A serine near the end of a helix marks this site on the ribonuclease P protein component from Planctomycetaceae bacterium, with histidine- and glycine-bearing loops close by. The binder is a nanobody. Nothing here is measured: the structures and every effect on binding come from a model.

Target: MKNIASRENGDNMKRSLAFPKSRRLLGPAEFKRVYDRGVHCNDRTLVLNICTNDLGHTRLGLSISKQVGNAVVRNRWKRRIREAFRCSQQHHQGGFDIVVRPRRDATCDSQAIDTSLNQLILQAIQQLSSHSNNS

Starting nanobody: QVQLVESGGGLVQAEGSLRLSCLVSGDVSSVYLLGWYRQAPGKQREFVARINLKDGATYADSVRGRFTISKDNSKKTLYLQMGSLQPEDTAVYYCRLQSLRSYWGQGTQVTVSS

The predicted pose of the binder on its target:
Amino acid sequence: MKNIASRENGDNMKRSLAFPKSRRLLGPAEFKRVYDRGVHCNDRTLVLNICTNDLGHTRLGLSISKQVGNAVVRNRWKRRIREAFRCSQQHHQGGFDIVVRPRRDATCDSQAIDTSLNQLILQAIQQLSSHSNNS
Amino acid sequence: QVQLVESGGGLVQAEGSLRLSCLVSGDVSSVYLLGWYRQAPGKQREFVARINLKDGATYADSVRGRFTISKDNSKKTLYLQMGSLQPEDTAVYYCRLQSLRSYWGQGTQVTVSS
């Protein structure tokens, strides 16, 4: 996956280019919309809330609680979730607004985060596609 | 890979009707949403209607009551029945399949004359 190549050959530039302002949830109203209008799912690593948007791309918001650790631990979580999102090219064109939180007791492992994010997005899309009131 | 092909567009007089079709082909995920969007010249693309696997439908306020989205799973076709058409409905209409990726059709032109 591009995760390994990104870290070897230009992680800072690719991270900057792959996470522009247009790909972020920017304000409380956007987060509230996801919580109010979306669905949620989780596994042992992440909690994910998701709703549709009408854009041509997916946006990411992060909610990293102080309960997961100190500033170093929280920044590691932010970095690794952003890397997983950047490297998941399918999700950049799906048109979803996603809020991601780490589970309190989860290990901050890049491979686990990547697997969790991809699996949870699929589960969430299934919930959205089967729910009459959550379009 | 997924392909979407719209058809059914054309020129119609105000208060007229059209039915758009979107044929879905390719290796389609079992989990998706289908929708219609439109783009008028010089404007941003806007949402029109969306339907989920359980036939739950959502509409933009501007088309509610005049347009009906539906699908036929056996024909792998999404439909948009447009009634009471007005000149402001003039646009290119795009079909969208939304899953891990979004797929878009090429668009079909709808022109409503006064």

Numbering is sequential along each chain, not by an antibody scheme. That serine, the target's Ser129, initially meets the binder's Leu33, Asn52 and Leu53, while CDR3 lies along target Gln93 to Phe96. Each variant is compared with the reference, meaning the best design so far.

## Variant 1

Is the L53F/R101Y variant predicted to retain less affinity than the reference?

Prediction: Yes, it retains less. In the reference, binder Leu53 rests on target Ser129, their backbones hydrogen-bonded, while binder Arg101 only grazes target Gln90, Gln93 and Gly94. The variant cannot be placed reliably, so contacts do not show which new ring is responsible.

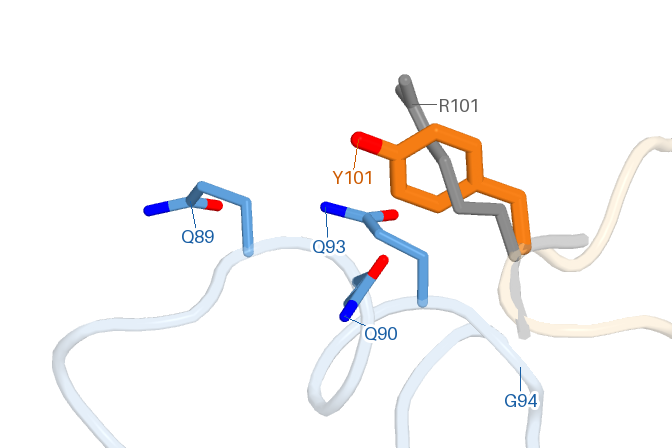
R101Y beside target Gln90, Gln93 and Gly94, with the old side chain gray, the new one orange and target residues blue. Throughout, dashed lines are the polar contacts of just the one model drawn; the text follows the consensus of the predictions, so the two can differ.

## Variant 2

What does L33F/Q98R do to the modelled interaction?

Prediction: It loosens it greatly. Binder Leu33 had lain against target Leu128 and Ser129, and binder Gln98 had touched target Phe96 while hydrogen-bonding to the Gly94 and Gly95 backbone. No dependable pose emerges, perhaps because the larger side chains lack room.

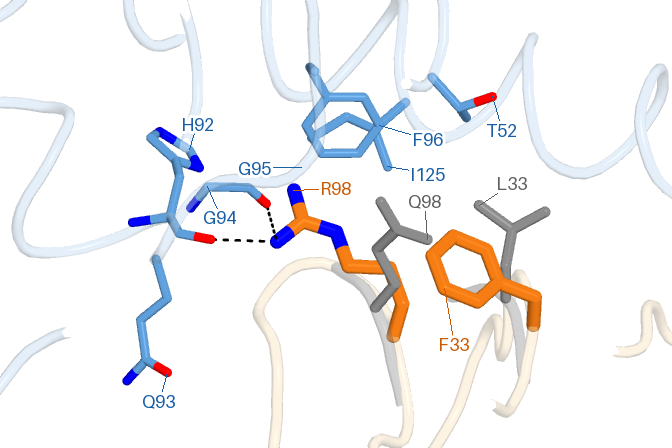
L33F/Q98R near target Gly94, Gly95, Phe96 and Ile125.

## Variant 3

Tighter or looser predicted binding after V31L/Q98F?

Prediction: Much looser. Binder Val31 had touched target Ile125 and Gln126, and the variant's placement is uncertain. A phenylalanine side chain cannot reproduce binder Gln98's hydrogen bonds to the target backbone, a plausible cost, though the bulkier leucine may contribute.

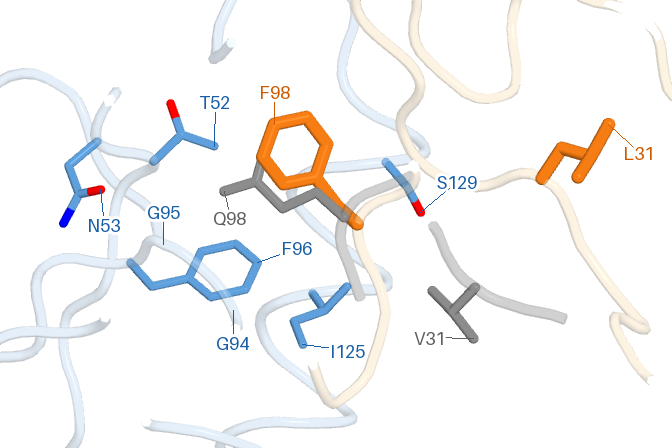
V31L/Q98F laid onto the reference pose, near target Gly94, Phe96 and Ile125.

## Variant 4

Might the T58S/R96Y variant be expected to bind more poorly?

Prediction: No; it should bind better, and it becomes the reference. Binder Arg96 had hydrogen-bonded to the backbone of target Asn53 and Leu55; Tyr96 instead lies against target Gly94 and bonds to its backbone. Glycine leaves the main chain exposed, which may suit a flat ring. Binder Ser58 settles against target Ser135, which threonine only brushed.

The pose also shifts. Binder Tyr32 takes over from Val31 on target Ile125 and Gln126 and reaches Ser129, while binder Leu33 leaves target Leu128. Neither replacement can be credited alone.

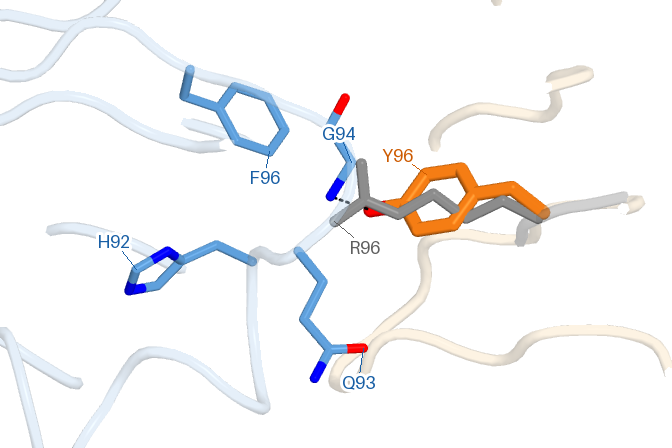
R96Y near target His92, Gln93, Gly94 and Phe96, with the earlier binder laid onto the variant's pose.

## Variant 5

Does Y59F/S102G reduce the binder's computed affinity?

Prediction: Yes, it reduces it. Binder Ser102 had hydrogen-bonded to the backbone of target His92 and Gln93; Gly102 bonds backbone to backbone with target Gln90 instead. Binder Phe59 loses tyrosine's faint touch on target Asp54. New contacts from binder Leu33 to target Ser129 and binder Ala57 to target Asn133 apparently do not compensate.

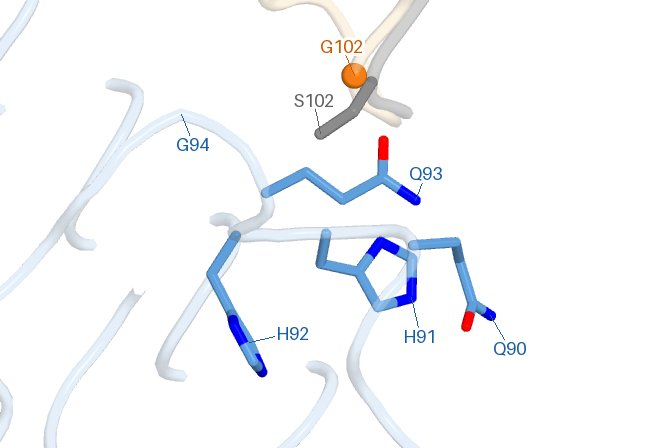
S102G beside target Gln90 through Gly94.

## Variant 6

If the binder carried Y96I/L100I, would its predicted binding get stronger?

Prediction: No, it would weaken sharply. Isoleucine lacks both the ring and the hydroxyl that binder Tyr96 offers target Gly94. Binder Leu100 had only skimmed target His91 and Leu122, but branching nearer the backbone could disturb CDR3. Without a trustworthy pose, both explanations remain guesses.

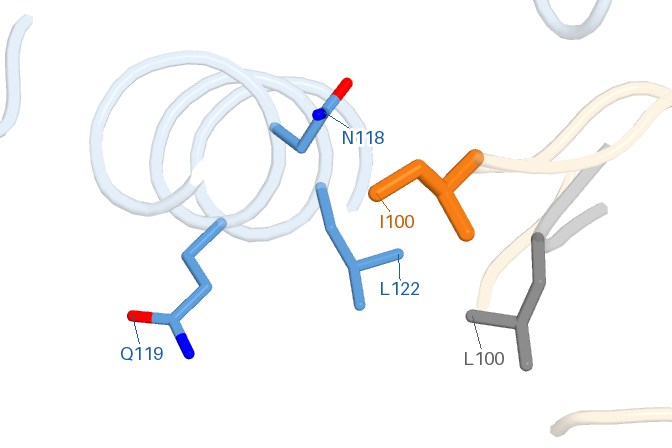
L100I near target Asn118, Gln119 and Leu122.

## Variant 7

Does the L53N/Y96R variant retain less modelled affinity than the reference?

Prediction: Yes, it retains less. Binder Asn53 keeps leucine's contacts with target Ser129, while binder Arg96 trades target Gly94 for the Leu55 backbone. The pose shifts: binder Tyr32 leaves the helix, binder Val31 returns to target Ile125 and Gln126, and binder Tyr37 meets target Asp54. This partial reversal of the earlier shift suggests that position 96 steers how the nanobody sits.

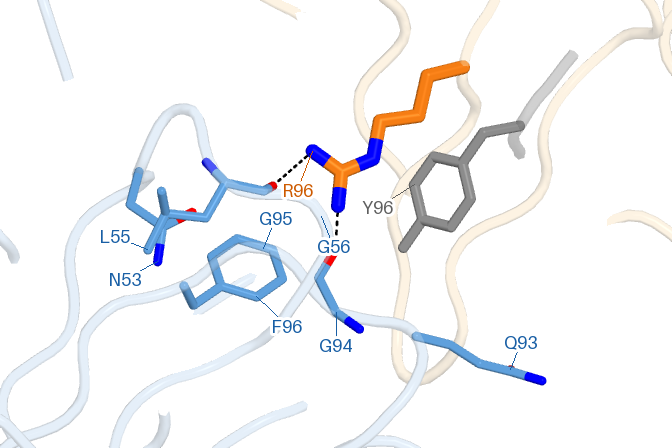
Y96R among target Asn53, Leu55, Gly94 and Phe96.

## Variant 8

What does G56Y/Q98E do to the computed interaction?

Prediction: It tightens it, and both replacements join the reference. Binder Tyr56 rests against target His131 and Ser132, where glycine had no lasting contact. Binder Glu98 stays against target Ile125, adds Phe96, and exchanges a hydrogen bond to the His91 backbone for one to His92. A carboxylate is a good acceptor for histidine, though either replacement could supply the gain.

Elsewhere, binder Tyr32 gains a hydrogen bond to target Gln126, and binder Asn52 one to the target's Leu128 backbone. Binder Tyr37 moves from target Gly94 to Gly95, and binder Tyr96 loses its hydrogen bond to target Gly94.

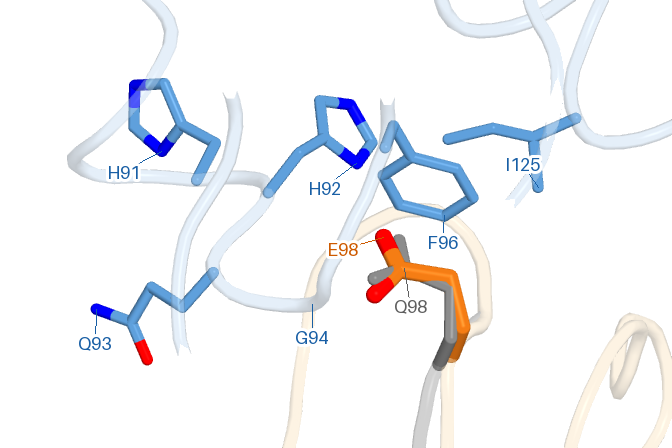
Q98E among target His91, His92, Phe96 and Ile125.

## Variant 9

Is binding expected to be tighter or looser after L53I/E98K?

Prediction: Far looser. Lysine reverses the charge where binder Glu98 had bonded to target His92, and isoleucine adds a branch beside binder Leu53's backbone bond to target Ser129. The reversal seems the likelier problem, but there is no reliable pose to check.

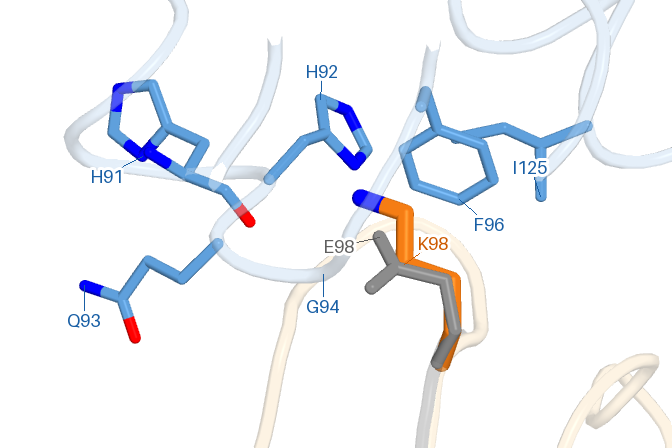
E98K laid onto the reference pose, near target His92, Phe96 and Ile125.

## Variant 10

Might Y32F/L53F be expected to make binding poorer?

Prediction: Yes, poorer binding is expected. Binder Phe32 still covers target Ile125, Gln126 and Ser129 but, lacking a hydroxyl, loses the hydrogen bond to Gln126. Binder Phe53 preserves the contacts with target Ser129, and binder Arg50 gains a salt bridge to target Asp54. The missing hydroxyl may explain the decline, although L53F also appears in an earlier losing pair.

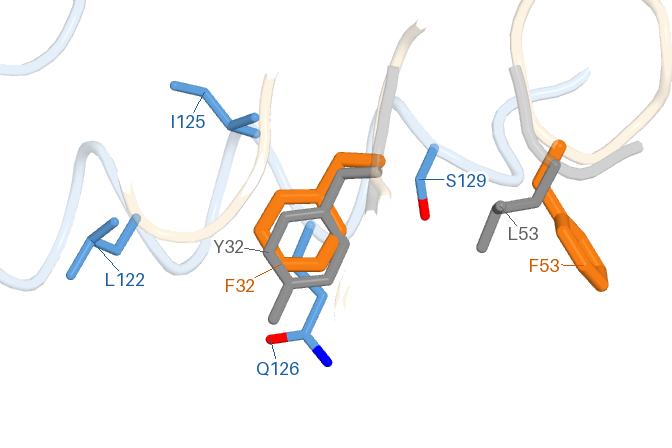
Y32F/L53F along target Leu122, Ile125, Gln126 and Ser129.

## Variant 11

Does N52H/L100Y reduce the binder's predicted affinity?

Prediction: Yes, it reduces it greatly. Binder Asn52 had hydrogen-bonded to the backbone of target Leu128, Ser129 and His131, and binder Leu100 had leaned on target Leu122. Rings may fit poorly in either place, but the model finds no convincing arrangement to inspect.

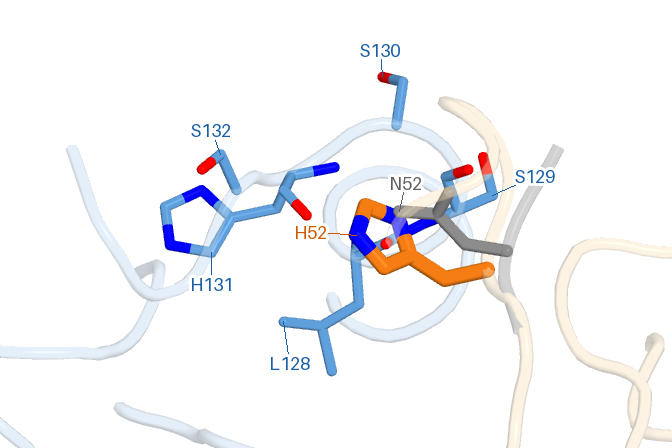
N52H laid onto the reference pose, beside target Leu128 through Ser132.

## Variant 12

If the binder carried N52S/Y56S, would its modelled binding get stronger?

Prediction: No, it would weaken instead. Binder Ser52 loses asparagine's hydrogen bonds and scarcely reaches target Ser129. Binder Ser56 gives up target His131 and only brushes Ser132. The unchanged binder Leu53 also loses its hold on target Ser129, suggesting that the shorter side chains leave this stretch of CDR2 poorly anchored.

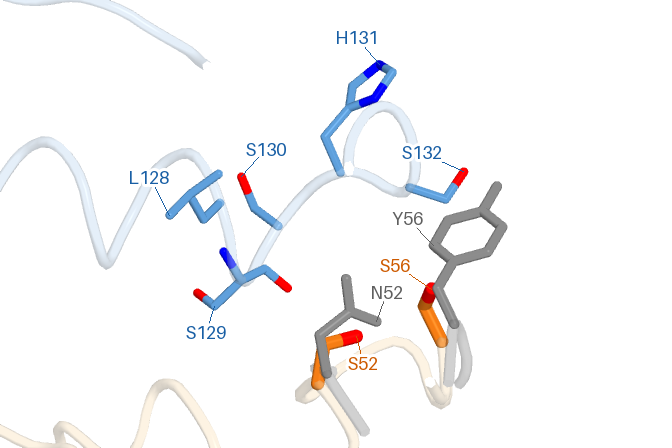
N52S/Y56S beside target Leu128, Ser129, His131 and Ser132.

## Variant 13

Is the E98K/R101L variant expected to retain less affinity than the reference?

Prediction: Yes, far less. The replacements remove binder Glu98, the partner of target His92, and binder Arg101, which now lies against target His91. The new contacts are uncertain. Another large loss with Lys98 suggests that positive charge is unwelcome there, though neither pair isolates it.

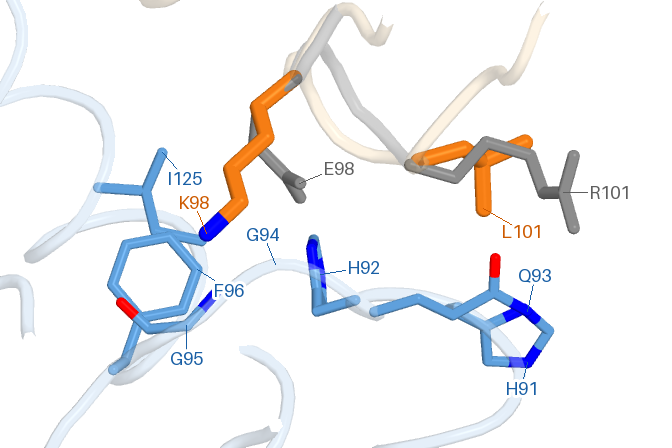
E98K/R101L laid onto the reference pose, near target His91, His92 and Phe96.

## Variant 14

What does R101T/S102H do to the predicted interaction?

Prediction: It loosens it severely. In the reference, binder Arg101 touches target His91, and binder Ser102 hydrogen-bonds to the backbone of target His91 and Gln93. Histidine may be too large to sit so near the main chain, but the variant yields no credible pose to confirm this.

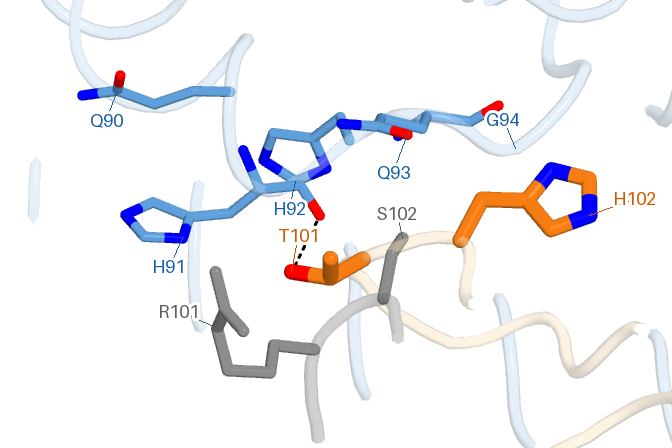
R101T/S102H beside target Gln90, His91, His92 and Gln93.

## Variant 15

Tighter or looser computed binding after S99Q/L100M?

Prediction: Much looser. Binder Ser99 had made only glancing contact with target His92 and Leu122, while binder Leu100 had rested on the latter. The variant's position is unresolved, and these modest contacts do not explain so large a loss.

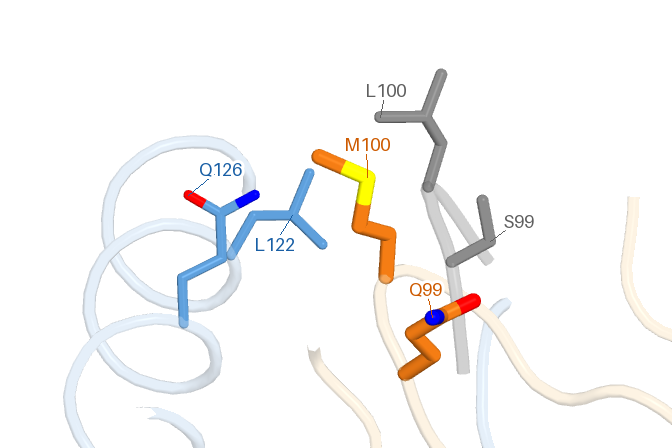
S99Q/L100M near target Leu122 and Gln126.

## Variant 16

Might the R50Y/L100V variant be expected to bind more poorly?

Prediction: Yes, far poorer binding is expected. Binder Arg50 had hydrogen-bonded to target Thr52 and the Asn53 backbone. Tyrosine may not match arginine's flexible reach, and binder Val100 may fall short of target Leu122. With no settled pose, either could be responsible.

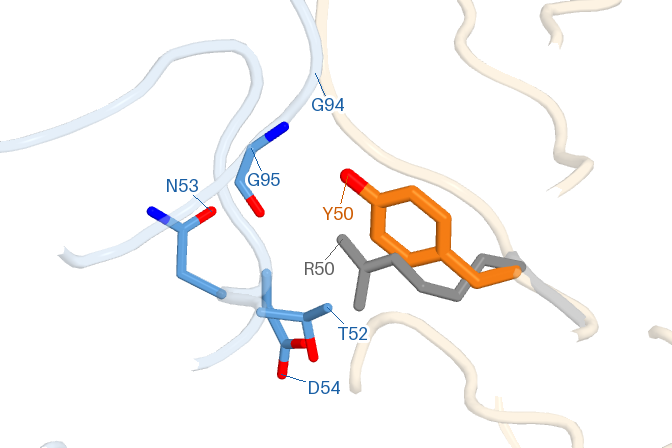
R50Y laid onto the reference pose, near target Thr52, Asn53 and Asp54.

## What does this target want?

The best design carries G56Y/T58S/R96Y/Q98E. It is predicted to bind far better than the start, with moderate confidence in its interface.

Final nanobody: QVQLVESGGGLVQAEGSLRLSCLVSGDVSSVYLLGWYRQAPGKQREFVARINLKDYASYADSVRGRFTISKDNSKKTLYLQMGSLQPEDTAVYYCYLESLRSYWGQGTQVTVSS

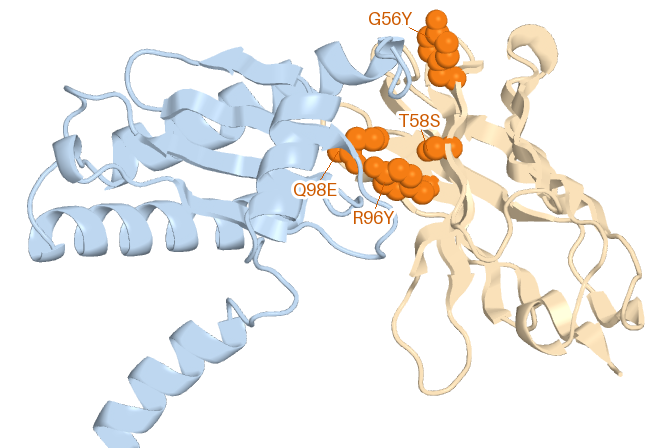
The whole final complex, with the target pale blue, the binder pale orange and side chains that differ from the start as orange spheres.

The predictions favor a binder that holds both the helix around target Ser129 and the target's His91 to Phe96 stretch, often through exposed backbone. At the helix, they favor the binder's Tyr32 with its hydroxyl, a compact amide at 52, leucine at 53 and an aromatic ring at 56 reaching the loop beyond. Along the other stretch, they favor the binder's Tyr96 against glycine, Glu98 beside histidine, and Arg101 followed by a small, polar Ser102. Binder Arg50 adds polar contacts, and Leu100 a hydrophobic one.

The predictions disfavor variants with positive or aromatic residues at binder position 98, and those that replace Asn52, Leu53, Tyr96 or any of Leu100 through Ser102. Because every replacement comes paired with another, these single-position preferences remain inferences.